The target is 6,7-dimethyl-8-ribityllumazine synthase from Alphaproteobacteria.

Target sequence: MTKIAVICASWNEDIVASARKSFEAEMTRQGFPQNSIEVFYVPGSLEIPLTGKILLENGYDIAVGIGFVVNGGIYRHEFVGQAVVDGIVNVQLQTGKPFLSVVLTPITFNEHVPENVKYFIDHMVIKGREAAHACVKMLEFTGKRKQAA

Starting minibinder: GLAELFKMIMDIAKENKLTEEESDRLFNYAFHGGPDAEQDENGNYLITEEEAEEFIERLENDPELAKEVLEEIVEKLKKER

Predicted structure:
Amino acid sequence: MTKIAVICASWNEDIVASARKSFEAEMTRQGFPQNSIEVFYVPGSLEIPLTGKILLENGYDIAVGIGFVVNGGIYRHEFVGQAVVDGIVNVQLQTGKPFLSVVLTPITFNEHVPENVKYFIDHMVIKGREAAHACVKMLEFTGKRKQAA
Amino acid sequence: GLAELFKMIMDIAKENKLTEEESDRLFNYAFHGGPDAEQDENGNYLITEEEAEEFIERLENDPELAKEVLEEIVEKLKKER
């Protein structure tokens, strides 16, 4: 059975969950049962690469990292975003397995403005669906599509 | 399994009201050999990948050990405040 890891950063939960739910819904529409997807929660986006490495080394066929990085954390958000992407690429090279990124680093974001939050919740629906399409294509490329049923 | 281990880490971080930085450090210590994990001058963990994998397997298969290790890391982090 195909094993898909979805790794969710814990900050901005509503926005991250929007992408996760959209991803899950589209994967179901593509014929993947719910038990082919396992969700893992991590403290923040910087923990996505290590988590993906552990899971891909332990029987998962593909990992999908979901994060929403804004200023106000430990580092400036563009540095965090770059570090996450670089880490994901390194993990792909180390494991030989696909690792997709849904890590957004918006230029501006104010969590106290409901319209900002709603915009990104809606935007992440699109990103989650796009990630599912990419996931299916990568599973086809690696010969894992036929195991979905 | 691994899912339970990841959940335990997140639950312990919440229960102890760890900061974002502390939660990141709890996570990294847990996966690099526990509270005594050693790093070089560049921040790289000295534990080998094989040793780290064996350690993770021990935590995965022994929830009581995992809890004890995680709580010890939390105590270390609190002492550094």

All structures and binding effects described here are computed predictions, not laboratory measurements.

## Mutant 1: E20→R/E53→D

In the starting design, our first reference, binder E20 on helix 2 rests against target loop residue W11. Binder E53, on helix 3, lies near the similarly charged target E57.

The mutant is predicted to bind better. R20 still touches W11, and D53 remains near E57, so the contacts do not explain the gain or assign it to either mutation. Both enter the reference.

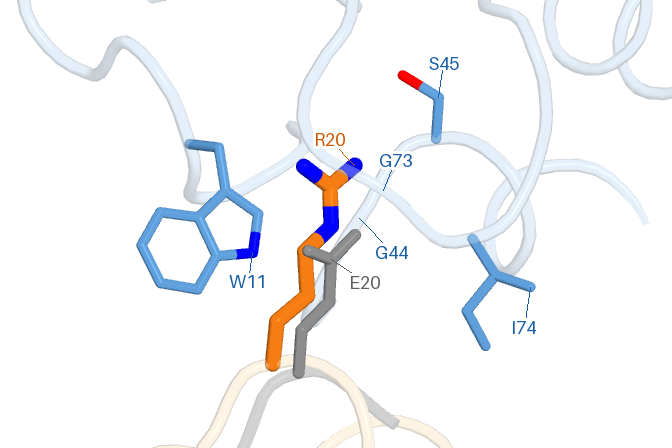
E20→R near target W11, S45 and I74, with the old side chain gray, the new one orange and target residues blue. In every panel, a dashed line is a polar contact in that particular model; some don't hold up in repeat predictions, and the text doesn't count them.

## Mutant 2: L2→N/F6→L

On binder helix 1, L2 touches target I54, L55 and N58, while F6 bridges the target's strand (F40, V42) and helix (T51).

This pair is predicted to destabilize the complex greatly, and no reliable binding pose emerges. A polar residue and a smaller one probably cover this largely hydrophobic surface poorly.

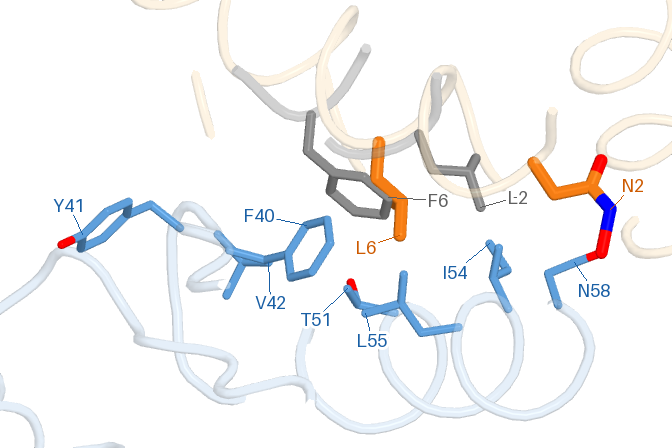
L2→N/F6→L with target F40, V42, T51, I54, L55 and N58.

## Mutant 3: A3→I

In the reference, binder A3 on helix 1 meets target strand residues E38 and F40.

Predicted binding is essentially unchanged. Isoleucine reaches the same partners, so its extra bulk apparently adds little. Alanine stays.

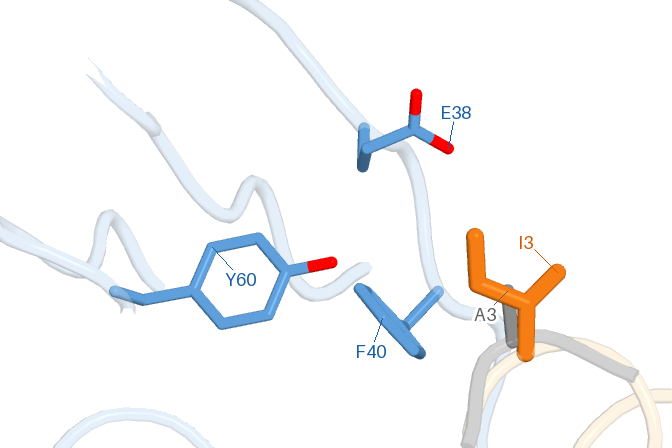
A3→I beside target E38, F40 and Y60.

## Mutant 4: F6→Q/E21→A

Binder F6 lies against target F40, V42 and T51, whereas binder E21, on helix 2, has no lasting target contact.

The mutant is expected to be a much weaker binder. Q6 hydrogen-bonds to T51 but gives up the ring's packing. Binder L2 trades target N58 for F40, and binder S23 leaves target P43. One hydrogen bond likely cannot repay the lost hydrophobic burial, although E21→A may also contribute.

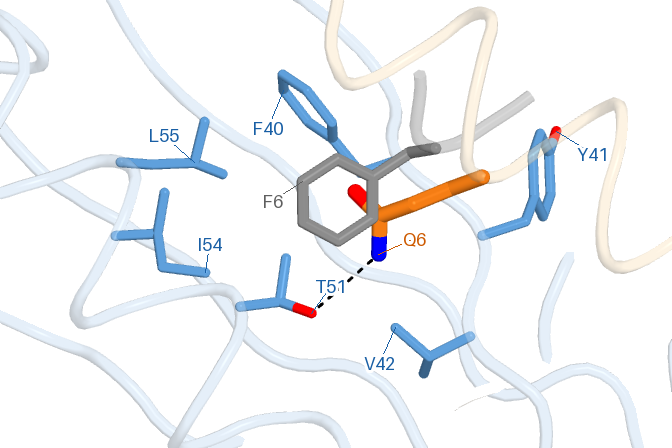
F6→Q among target F40, V42 and T51.

## Mutant 5: F27→Y/I56→Y

Binder F27, on helix 2, covers target V42, P43 and E47. Binder I56, on helix 3, touches target I54.

Together the mutations are predicted to stabilize the complex, and both are kept. Y27 retains P43 and E47, though not V42, and hydrogen-bonds to target T51 and the backbone of E47 and T51. Y56 still meets I54, while binder A3 loses target E38. Adding a bonding hydroxyl while preserving the ring at 27 plausibly helps, but its share cannot be separated from that of Y56.

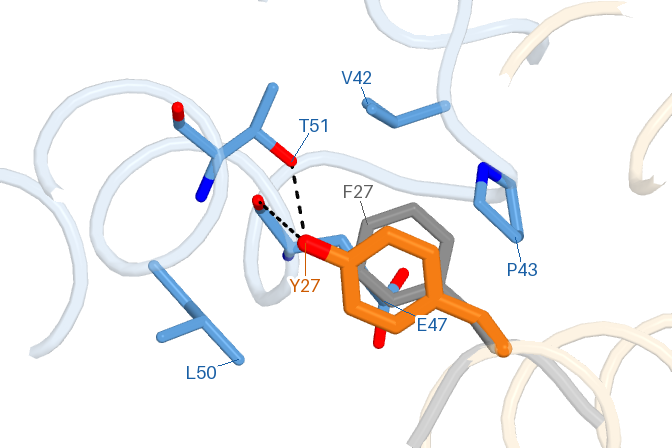
F27→Y with target V42, P43, E47, L50 and T51.

## Mutant 6: R20→S/Y56→W

Binder R20 leans on target W11, and binder Y56 on target I54.

The mutant is predicted to bind far worse and cannot be placed reliably. Serine may be too short to cover W11, or tryptophan too bulky beside I54.

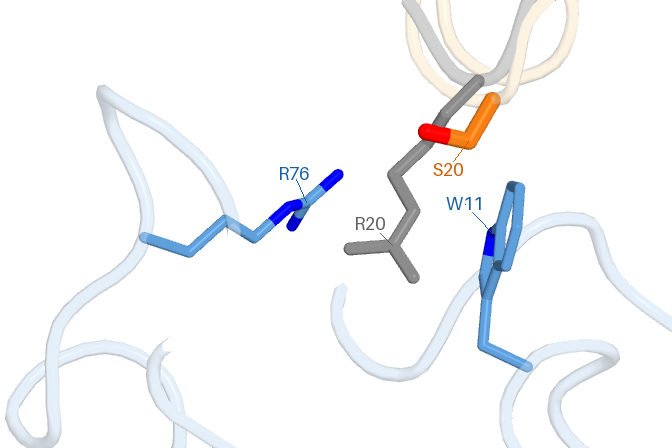
R20→S, overlaid on the reference pose, near target W11 and R76.

## Mutant 7: F6→M/R20→D

In the current reference, binder F6 contacts target F40 and T51, and binder R20 contacts target W11.

A much weaker binder is expected, with no trustworthy pose to inspect. Methionine is hydrophobic but lacks a flat ring, and aspartate shortens the side chain and reverses its charge. Either could be costly.

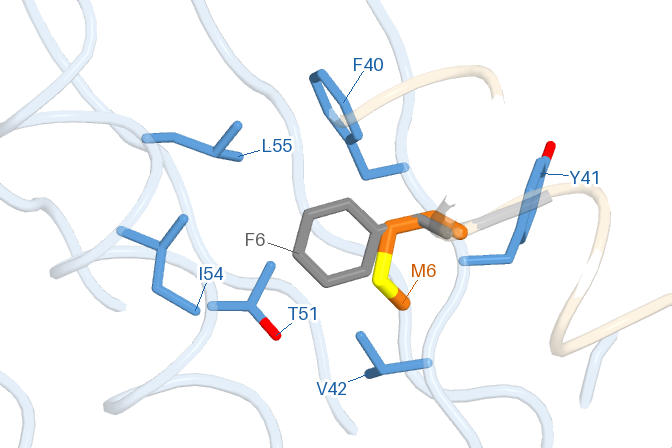
F6→M, overlaid on the reference pose, among target F40, V42 and T51.

## Mutant 8: Y27→R/Y56→F

Binder Y27 sits against target P43 and E47 and hydrogen-bonds to the target helix at E47 and T51. Binder Y56 touches target I54.

These mutations are predicted to destabilize the complex severely, leaving its geometry uncertain. Phenylalanine preserves the ring at 56, so suspicion falls mainly on the flexible arginine, which may not reproduce tyrosine's fit.

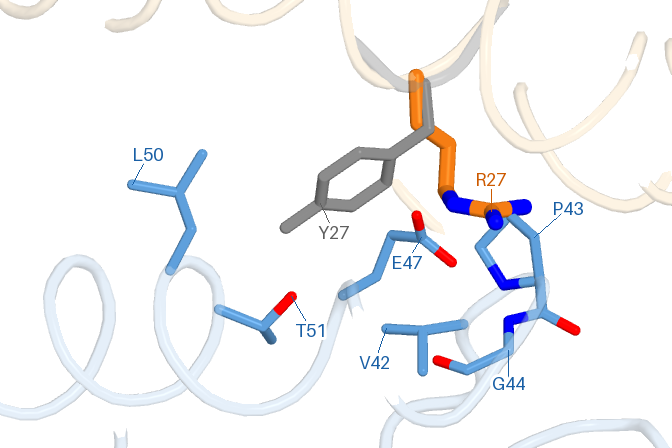
Y27→R, superimposed on the reference pose, with target P43, G44, E47 and T51.

## Mutant 9: Y27→R/Y56→H

The same binder tyrosines change: Y27, which engages target P43, E47 and T51, and Y56, beside target I54.

Again the mutant is predicted to bind far worse, without a dependable pose. The shared Y27→R looks like the cause, despite the acidic E47 nearby, but neither mutant tests it alone.

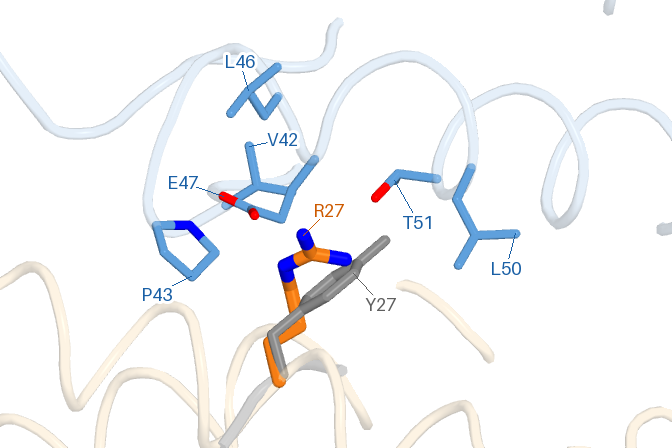
Y27→R, superimposed on the reference pose, with target P43, L46, E47 and T51.

## Mutant 10: L2→M/Y56→V

Binder L2 and Y56 both meet target I54, and L2 also reaches target L55 and N58.

The result is expected to be a far weaker binder. M2 keeps only I54, and V56 makes no consistent contact. Both replacements are hydrophobic, which suggests that shape and reach also matter at this end of the target helix.

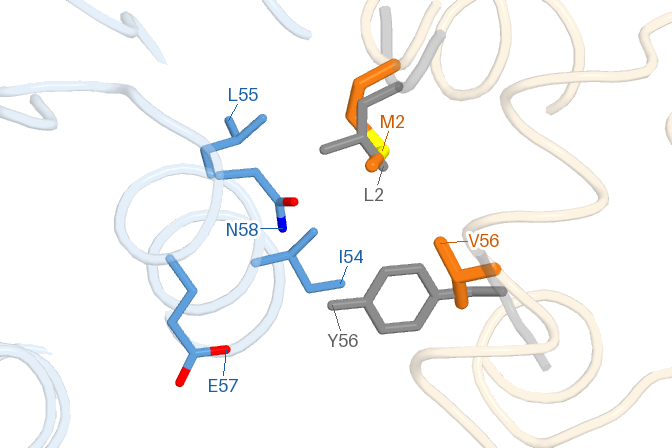
L2→M/Y56→V around target I54, L55, E57 and N58.

## Mutant 11: L2→F/R20→M

Binder L2 nestles against target I54, L55 and N58, while binder R20 lies along target W11.

The pair is predicted to destabilize the complex strongly, and no clear docking arrangement appears. Phenylalanine may crowd leucine's site, or the charge at 20 may be missed.

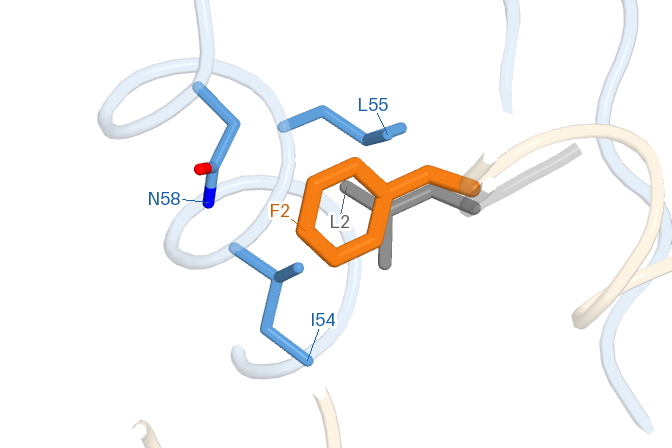
L2→F beside target I54, L55 and N58.

## Mutant 12: R20→D

Here only binder R20, the partner of target W11, changes.

The mutant is predicted to bind worse, even though D20 still touches W11 and adds a hydrogen bond to it. The contacts alone do not explain this; a preference for a long, positive side chain over an acidic one would fit mutant 1 too. The loss is smaller than in mutant 7, implying that F6→M does its own damage there.

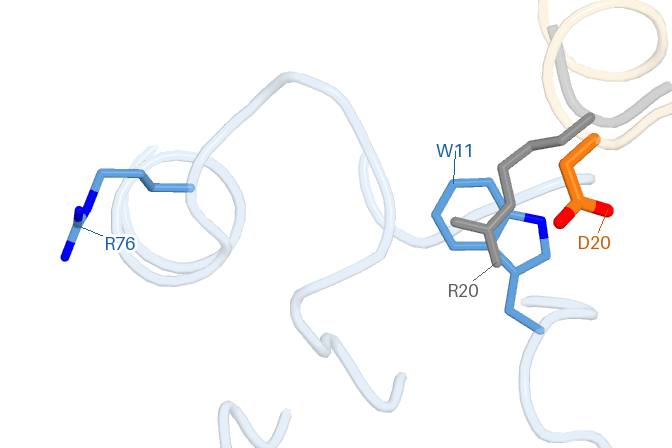
R20→D near target W11 and R76.

## Mutant 13: M10→V/D24→I

Binder M10, on helix 1, spans target Y41, V42 and P43. Binder D24, on helix 2, presses against target E47, bringing two negative charges together.

A weaker binder is expected. I24 keeps the E47 contact without the repulsion, and binder Y27 gains target L50, but V10 and binder S23 both lose P43. Uncovering this proline may outweigh the charge relief, or isoleucine may suit an acidic neighbour poorly.

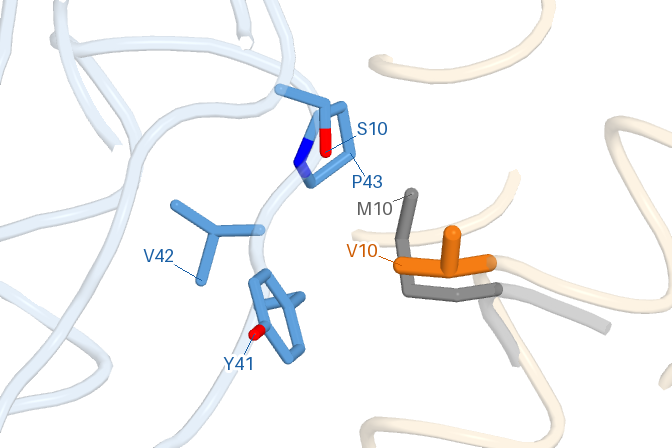
M10→V with target S10, Y41, V42 and P43.

## Mutant 14: D24→Q

Binder D24, still facing the negative charge of target E47, now changes alone.

This mutant is expected to be a stronger binder and becomes the reference. Q24 hydrogen-bonds to E47 and packs against both it and target P43, while binder Y27 gains target L50. The longer, neutral amide probably turns a repulsion into a favorable polar contact.

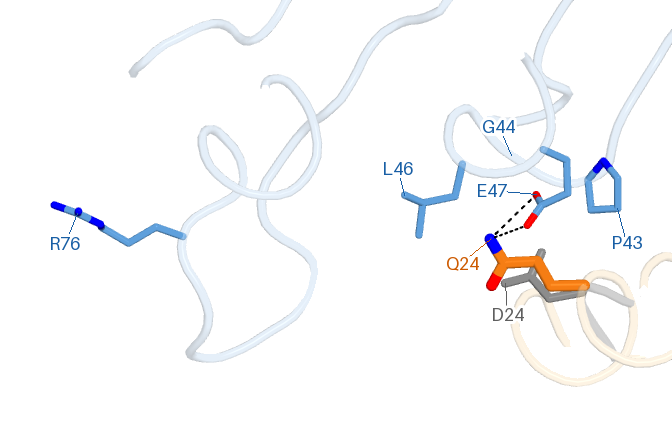
D24→Q near target P43, L46, E47 and R76.

## Mutant 15: F31→A/D53→N

Binder F31, on helix 2, rests on target I54, and binder D53 sits near the acidic target E57.

The mutations are predicted to destabilize the complex. A31 only grazes target L50, and N53 has no persistent partner. Losing the ring against I54 likely costs more than removing the repulsion returns.

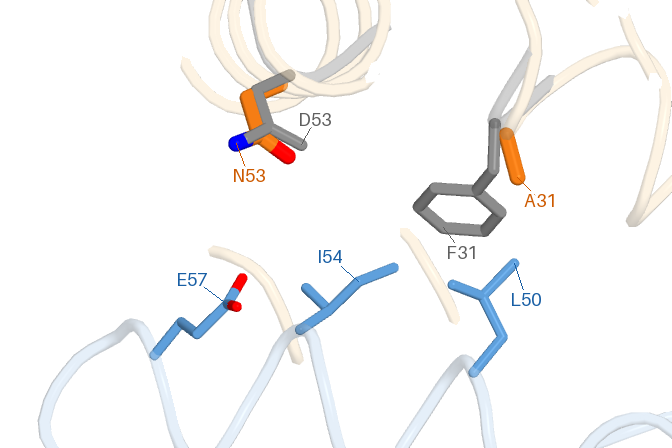
F31→A/D53→N with target L50, I54 and E57.

## Mutant 16: F6→P/K14→P

On binder helix 1, F6 touches target F40 and T51, while K14 has no regular target contact.

The mutant is predicted to bind much worse, and its placement is unresolved. Proline lacks the backbone hydrogen-bond donor that helices use, so two prolines probably disrupt helix 1, on top of the loss of the F6 ring.

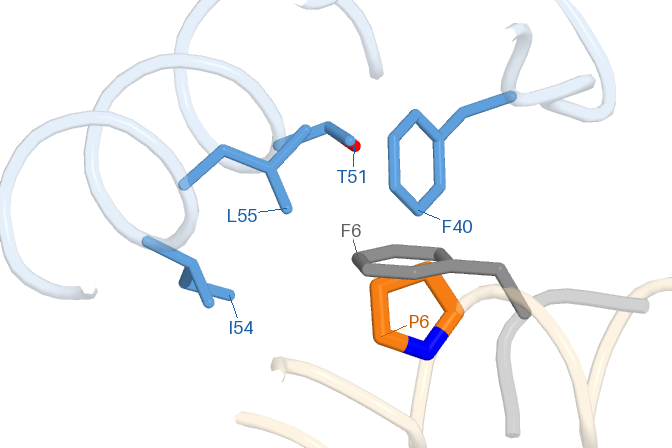
F6→P among target F40, T51, I54 and L55.

## The final design

The best design is mutant 14, which carries E20→R/D24→Q/F27→Y/E53→D/I56→Y. It is predicted to bind far better than the starting design, with a confidently modelled interface.

Final sequence: GLAELFKMIMDIAKENKLTREESQRLYNYAFHGGPDAEQDENGNYLITEEEADEFYERLENDPELAKEVLEEIVEKLKKER

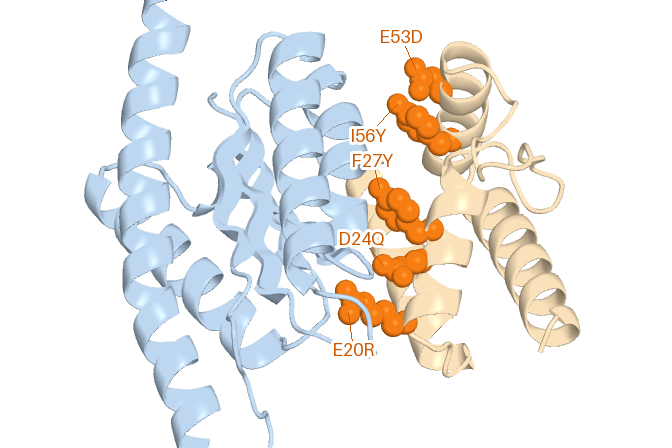
The final complex, with the target pale blue, the binder pale orange and side chains that differ from the start as orange spheres.

The predictions favor well-fitted hydrophobic cover of the target's strand and helix. Binder F6 supplies a ring against target F40 and T51, and binder M10 the length to span target Y41 to P43. Binder L2, F31 and Y56 surround target I54. Most of this evidence comes from paired mutations, so individual contributions remain uncertain.

They also favor polar groups that preserve packing: tyrosine at binder position 27, hydrogen-bonded to target T51 and the helix backbone; neutral glutamine at 24, facing target E47; and arginine rather than an acid at 20, against target W11. Extra bulk at binder position 3 brings no predicted benefit. The predictions argue against shrinking the hydrophobic anchors, trading interface rings for flexible or polar side chains, and placing prolines within helix 1.